# Edits to a minibinder against a Cohaesibacter TetR family regulator

The binder covers a mostly helical surface of a TetR family transcriptional regulator from Cohaesibacter, where leucine, phenylalanine and methionine side chains lie among charged and polar residues. All structures and outcomes here are computed, and none rests on a measurement.

Target sequence: MRVKTDEKRLEILQVAAKVFGQNGYHGASMSAISAELGGSKATLYGYYSSKEELFAAVLMQSLDDQGTAVFRIFEDRDNDDLAGQLKKFGRDYLDFITDQETMALFRSAVSEDFEGKLSQLLYKNGQGRGWGEVEDFMALKMQQGAISGPSAQIVSLHLKGLLESGVAEPIMYRCPPLLDFDLAVDAAVDAFMNAYGGAG

Starting binder, with 87 residues and three helices: LSRAFFFSLFNAYRVAKEIAKEEGDPSNAKLIFLKILYYYFKDRLKIVEERKKKNGGKFSKEEEEEEKALKELIEATEEAIERLEKR

Each variant is made from the working design, the best so far, which is initially the starting binder.

## L1M + D43E + R83K

Binder Leu1 touches target Asn125 and Arg129, Asp43 forms a salt bridge with target Arg9, and Arg83 grazes a target loop. This variant is predicted to show weaker binding than the working design, and is dropped. Glu43 hydrogen-bonds to target Tyr48 but loses the bridge, and Met1 loses a backbone hydrogen bond. Either loss may contribute.

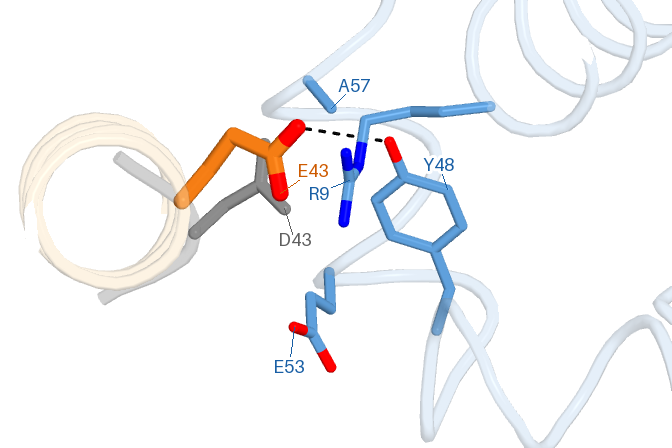
D43E, with the old side chain gray, the new one orange, and target Arg9, Tyr48, Glu53 and Ala57 blue. In every panel, a dashed line is a polar contact in that particular model; the text goes by what most predictions agree on, which may be fewer bonds.

## K17E + L73P

Binder Lys17 pairs with target Glu101, while Leu73 in helix 3 rests against target Leu121 and Asn125. Owing to these edits, the complex is predicted to weaken, so neither is kept. Glu17 has no stable partner, and Pro73 retains only Leu121. Charge repulsion and helix distortion are plausible causes.

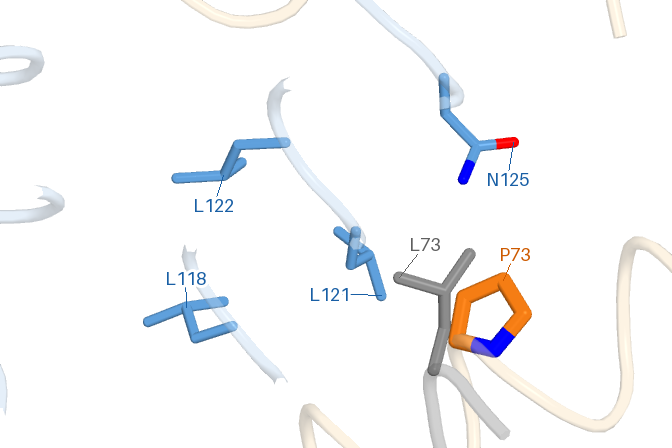
L73P beside target Leu121 and Asn125.

## K30F + Y39F

In binder helix 2, Lys30 pairs with target Glu112, and Tyr39 lies against target Glu52 and Glu53. Versus the working design, the variant is predicted to bind worse and is discarded. Phe39 keeps its neighbors, while Phe30 trades the salt bridge for broader packing, perhaps a poor exchange.

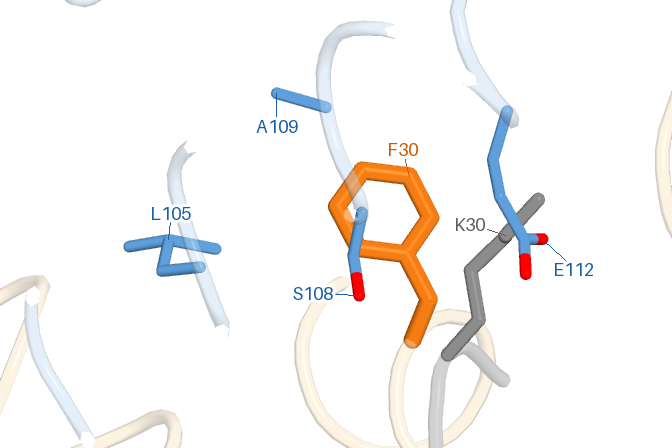
K30F near target Leu105, Ala109 and Glu112.

## A4Q + A12G + E50D

Binder Ala4 sits against target Gly67 and Thr68, Ala12 grazes target Met60 and Leu63, and Glu50 pairs with target Lys4 and Arg9. The variant is expected to lose affinity and is dropped. Gln4 reaches target Phe71, but the shorter Asp50 loses both salt bridges, and Gly12 may loosen helix 1.

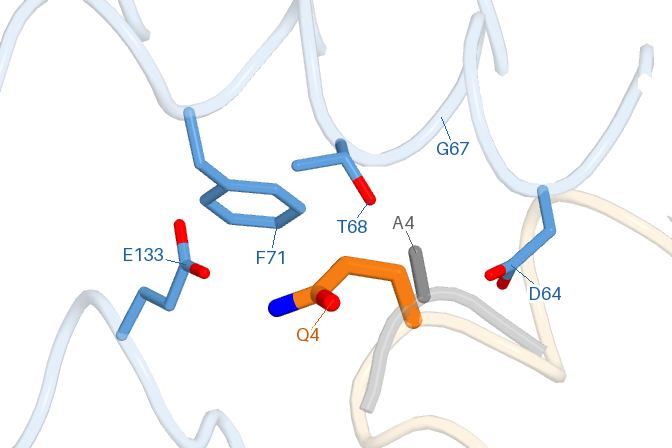
A4Q among target Gly67, Phe71 and Glu133.

## A4Y + D43W

These edits replace binder Ala4, beside target Gly67, and Asp43, the partner of target Arg9. If they go ahead, the working design is predicted to remain the better binder, so it stays. Tyr4 hydrogen-bonds to target Glu133, but Trp43 can only pack against Arg9, and the lost charge pairing may matter more.

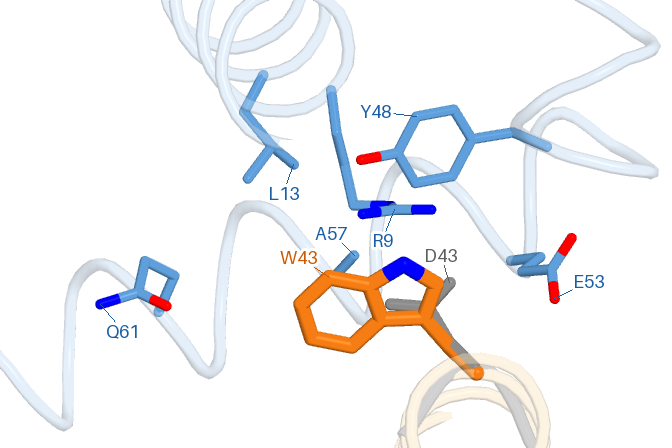
D43W beside target Arg9, Tyr48 and Glu53.

## R14K + I36A + L37P

Binder Arg14 grazes target Asp99, Ile36 touches target Leu59 and Met60, and Leu37 meets target Leu122. This variant is expected to bind far more weakly than the working design, and is rejected. It cannot be placed reliably on the target. Lost hydrophobic bulk and a proline inside helix 2 could both be responsible.

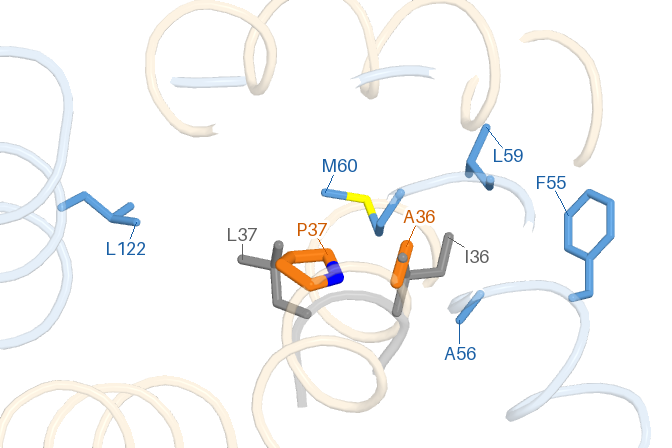
I36A + L37P with target Leu59, Met60 and Leu122.

## Y39R + E62L

Binder Tyr39 contacts target Glu52 and Glu53, whereas Glu62 has no lasting partner. With these edits, the modelled complex weakens greatly, and both are dropped. No dependable binding geometry emerges, so contacts cannot explain the loss, although arginine might seem suited to acidic neighbors.

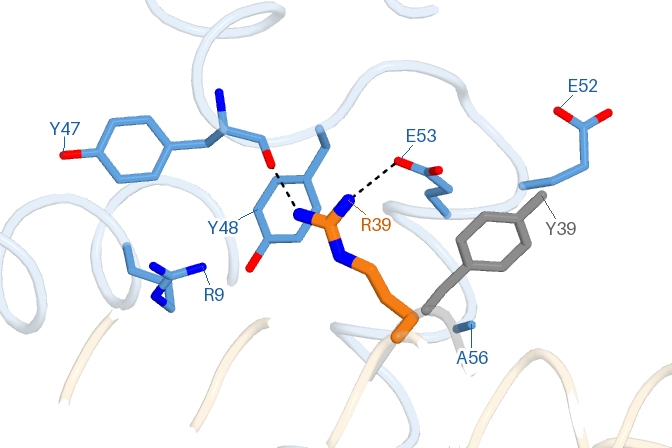
Y39R near target Glu52 and Glu53.

## L37P + E62Q

Binder Leu37 meets target Leu122, and Glu62 makes no stable contact. Versus the working design, the variant is predicted to bind far worse and is discarded. Neither new residue engages the target, and some helix 1 contacts disappear. Both Pro37 variants fare very poorly, suggesting a disrupted helix 2, though neither isolates the proline.

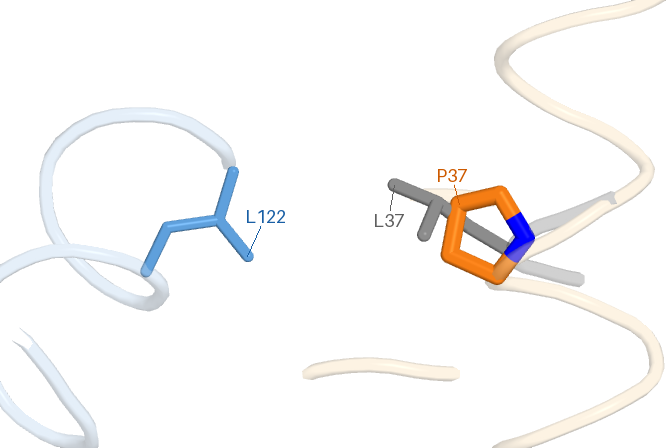
L37P beside target Leu122.

## S2N + A4T + F10Y

Binder Ser2 hydrogen-bonds to target Asp64, Ala4 adjoins target Gly67, and Phe10 touches target Asp99, Thr102 and Met103. The variant is expected to lose affinity and is set aside. Tyr10 gains a hydrogen bond to Asp99, but Asn2 and Thr4 only brush the target, possibly loosening the start of helix 1.

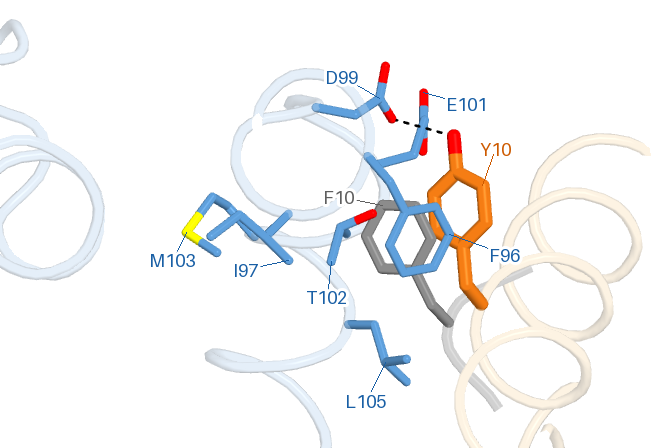
F10Y among target Phe96, Asp99 and Thr102.

## R14N + I19V + R83Y

Binder Ile19 rests on target Phe55, while Arg14 and Arg83 make only glancing contacts. Should these edits go ahead, the working design is predicted to be the better binder, so it stands. Asn14 and Tyr83 remain marginal, and the shorter Val19 no longer reaches Phe55, a likely cost.

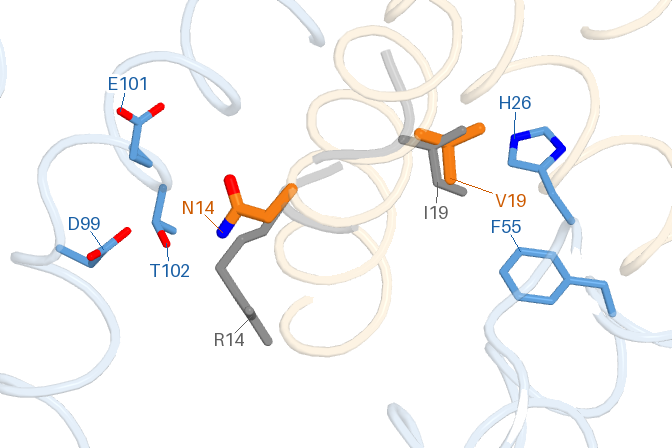
R14N + I19V with target Phe55, Asp99 and Thr102.

## R3Y + A4Y + F33W

Binder Arg3 pairs with target Asp136 but lies near the like-charged target Arg129. Ala4 adjoins target Gly67, and Phe33 touches target Phe106. This variant is predicted to bind on par with the working design, and is not adopted. Tyr3 and Tyr4 hydrogen-bond to target Trp131 and Glu133 respectively, and Trp33 keeps Phe106. The gains may simply offset the lost salt bridge.

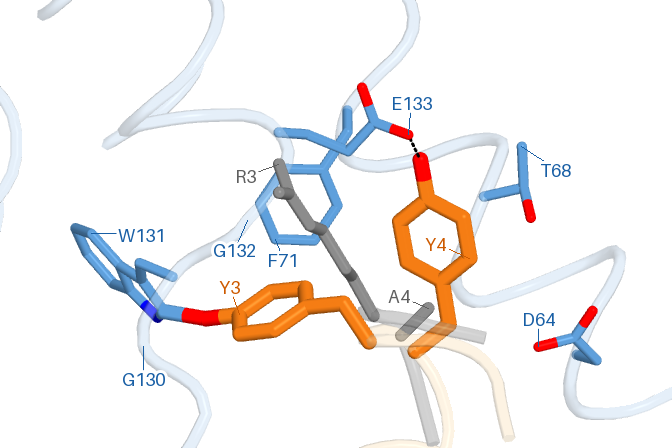
R3Y + A4Y near target Phe71, Trp131 and Glu133.

## F10R + A76K

Binder Phe10 contacts target Asp99, Thr102 and Met103, and Ala76 meets target Lys117 and Leu118. Owing to these edits, the complex is predicted to weaken, so neither is kept. Arg10 forms a salt bridge with Asp99, and Lys76 reaches target Leu121. Placing charges against partly hydrophobic surfaces may cancel these gains.

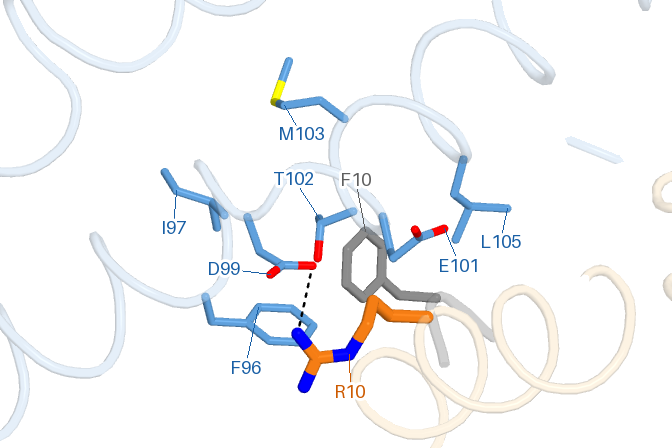
F10R among target Phe96, Asp99 and Glu101.

## A4G + F7Y + S8A

In binder helix 1, Ala4 adjoins target Gly67 and Thr68, Phe7 touches target Phe71, Tyr93 and Phe96, and Ser8 hydrogen-bonds to the target backbone at Leu63 and Asp64. Versus the working design, the variant is predicted to bind better, and all three edits carry forward.

The Gly4 backbone hydrogen-bonds to target Asp64 and Thr68, Tyr7 to target Gln66, and Ala8 nestles against target Met60 and Leu63. The smaller residues may let the helix settle closer while tyrosine adds a polar anchor, but no edit can be credited alone.

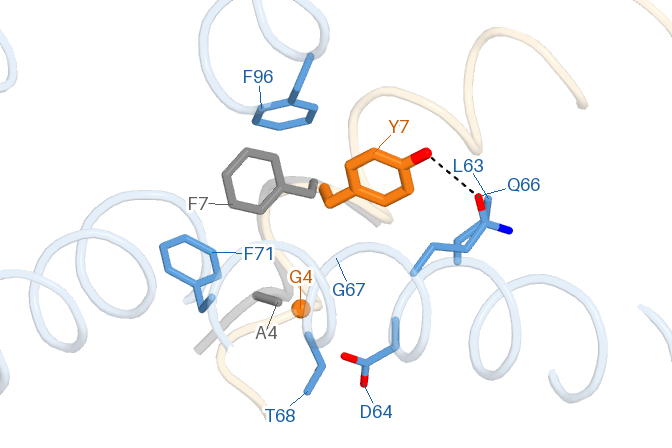
F7Y + A4G with target Asp64, Gln66, Thr68 and Phe96.

## G4S + Y7F + A8G

Binder Gly4 and Tyr7 make the hydrogen bonds just described, and Ala8 touches target Met60 and Leu63. The variant is expected to lose affinity and is dropped. Ser4 disengages, Phe7 cannot hydrogen-bond to target Gln66, and Gly8 scarcely reaches Met60, which together probably undo the improved fit.

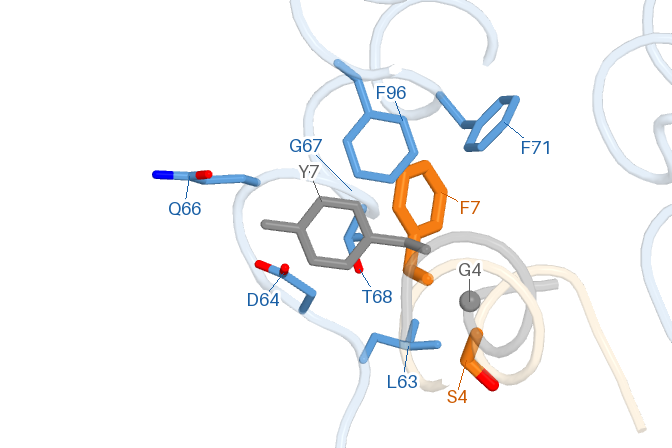
Y7F + G4S with target Asp64, Gln66, Thr68 and Phe71.

## F6W + E18K + K54R

Binder Phe6 lies against target Tyr93, Phe96, Gly126 and Gln127, Glu18 has no stable partner, and Lys54 touches target Arg2. If these edits go ahead, the working design is predicted to be matched, so it stays. Trp6 adds target Phe71 and Gly130, and Arg54 pairs with target Asp6, but losses elsewhere in helix 1 may balance this.

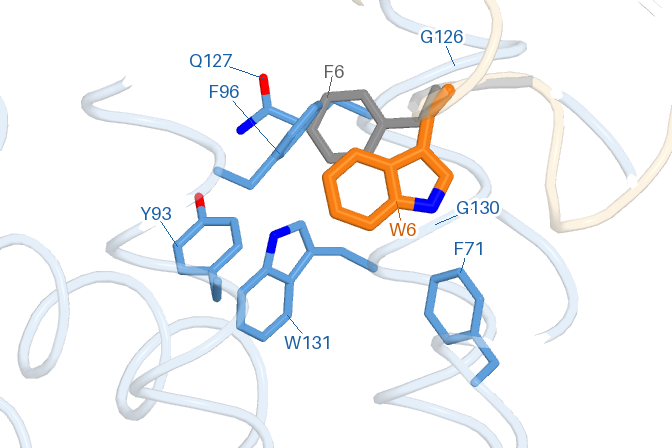
F6W among target Phe71, Tyr93, Phe96 and Gly130.

## R3P + F33W

Binder Arg3 now pairs with target Glu75 and Glu133 but sits near target Arg72, while Phe33 touches target Phe106. This variant is predicted to show stronger binding than the working design, and replaces it.

Pro3 packs against target Phe71 and Glu133, Trp33 meets target Ala109, and binder Ser2 gains a hydrogen bond to target Thr68. Proline may stiffen the loop before helix 1 and relieve charge repulsion, though its share cannot be separated from that of Trp33.

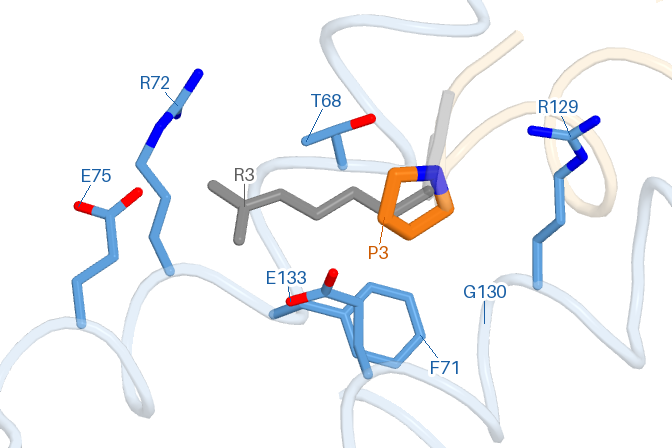
R3P near target Phe71, Arg72 and Glu133.

## K53E + E66D

Neither binder Lys53 nor Glu66 holds a lasting target contact. With these edits, the modelled complex stays about as strong as before, and neither is kept. Asp66 forms a salt bridge with target Arg129, perhaps too exposed to water to add much.

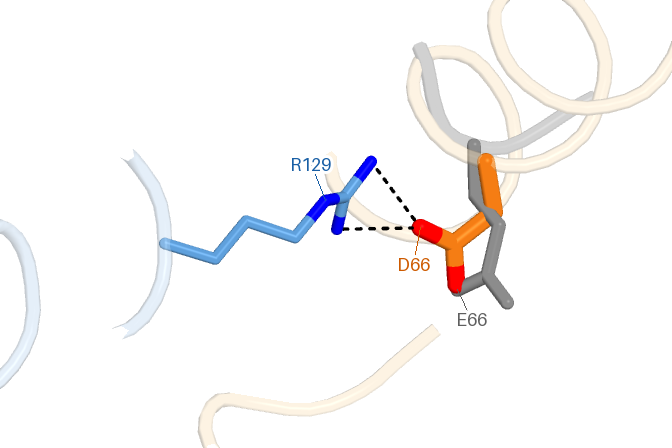
E66D beside target Arg129.

## K17R + E66D

In the working design, binder Lys17 and Glu66 both lack stable partners. The variant is predicted to bind about equally well and is not adopted. Arg17 pairs with target Glu101 and Asp66 with target Arg129, again suggesting that extra peripheral salt bridges bring little.

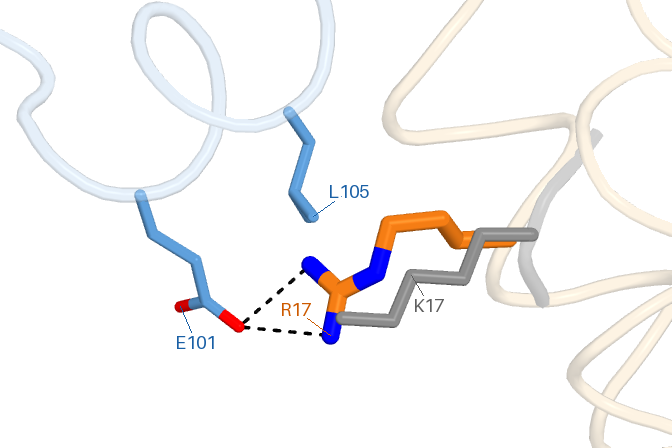
K17R beside target Glu101 and Leu105.

## A4G + F7Y + S8A + R3P + F33W

The best design overall carries these five edits and is predicted to bind far better than the start, with a confidently modelled interface.

Final sequence: LSPGFFYALFNAYRVAKEIAKEEGDPSNAKLIWLKILYYYFKDRLKIVEERKKKNGGKFSKEEEEEEKALKELIEATEEAIERLEKR

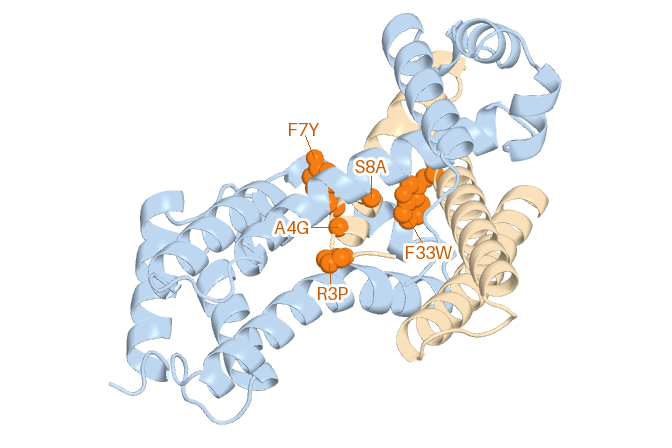
The whole final complex, with the target pale blue, the binder pale orange, and side chains that differ from the start as orange spheres.

The predictions favor an interface led by binder helix 1 and the loop before it. Taken together, the preferred residues are proline at position 3, glycine at 4, tyrosine at 7 to bond with target Gln66, and alanine at 8 against target Met60 and Leu63. Phenylalanines at 5, 6 and 10 supply aromatic packing, and isoleucine at 19 reaches target Phe55. Binder Trp33, Ile36, Leu37 and Leu73 extend the hydrophobic surface, while Tyr39 and Asp43 suit the polar region around target Tyr48 and Glu53.

Judging from grouped edits, the predictions disfavor proline within helices 2 and 3, shorter side chains at 19 and 36, and a charge at 10. They give little reward for added salt bridges or bulk alone, and favor a close fit at the start of helix 1.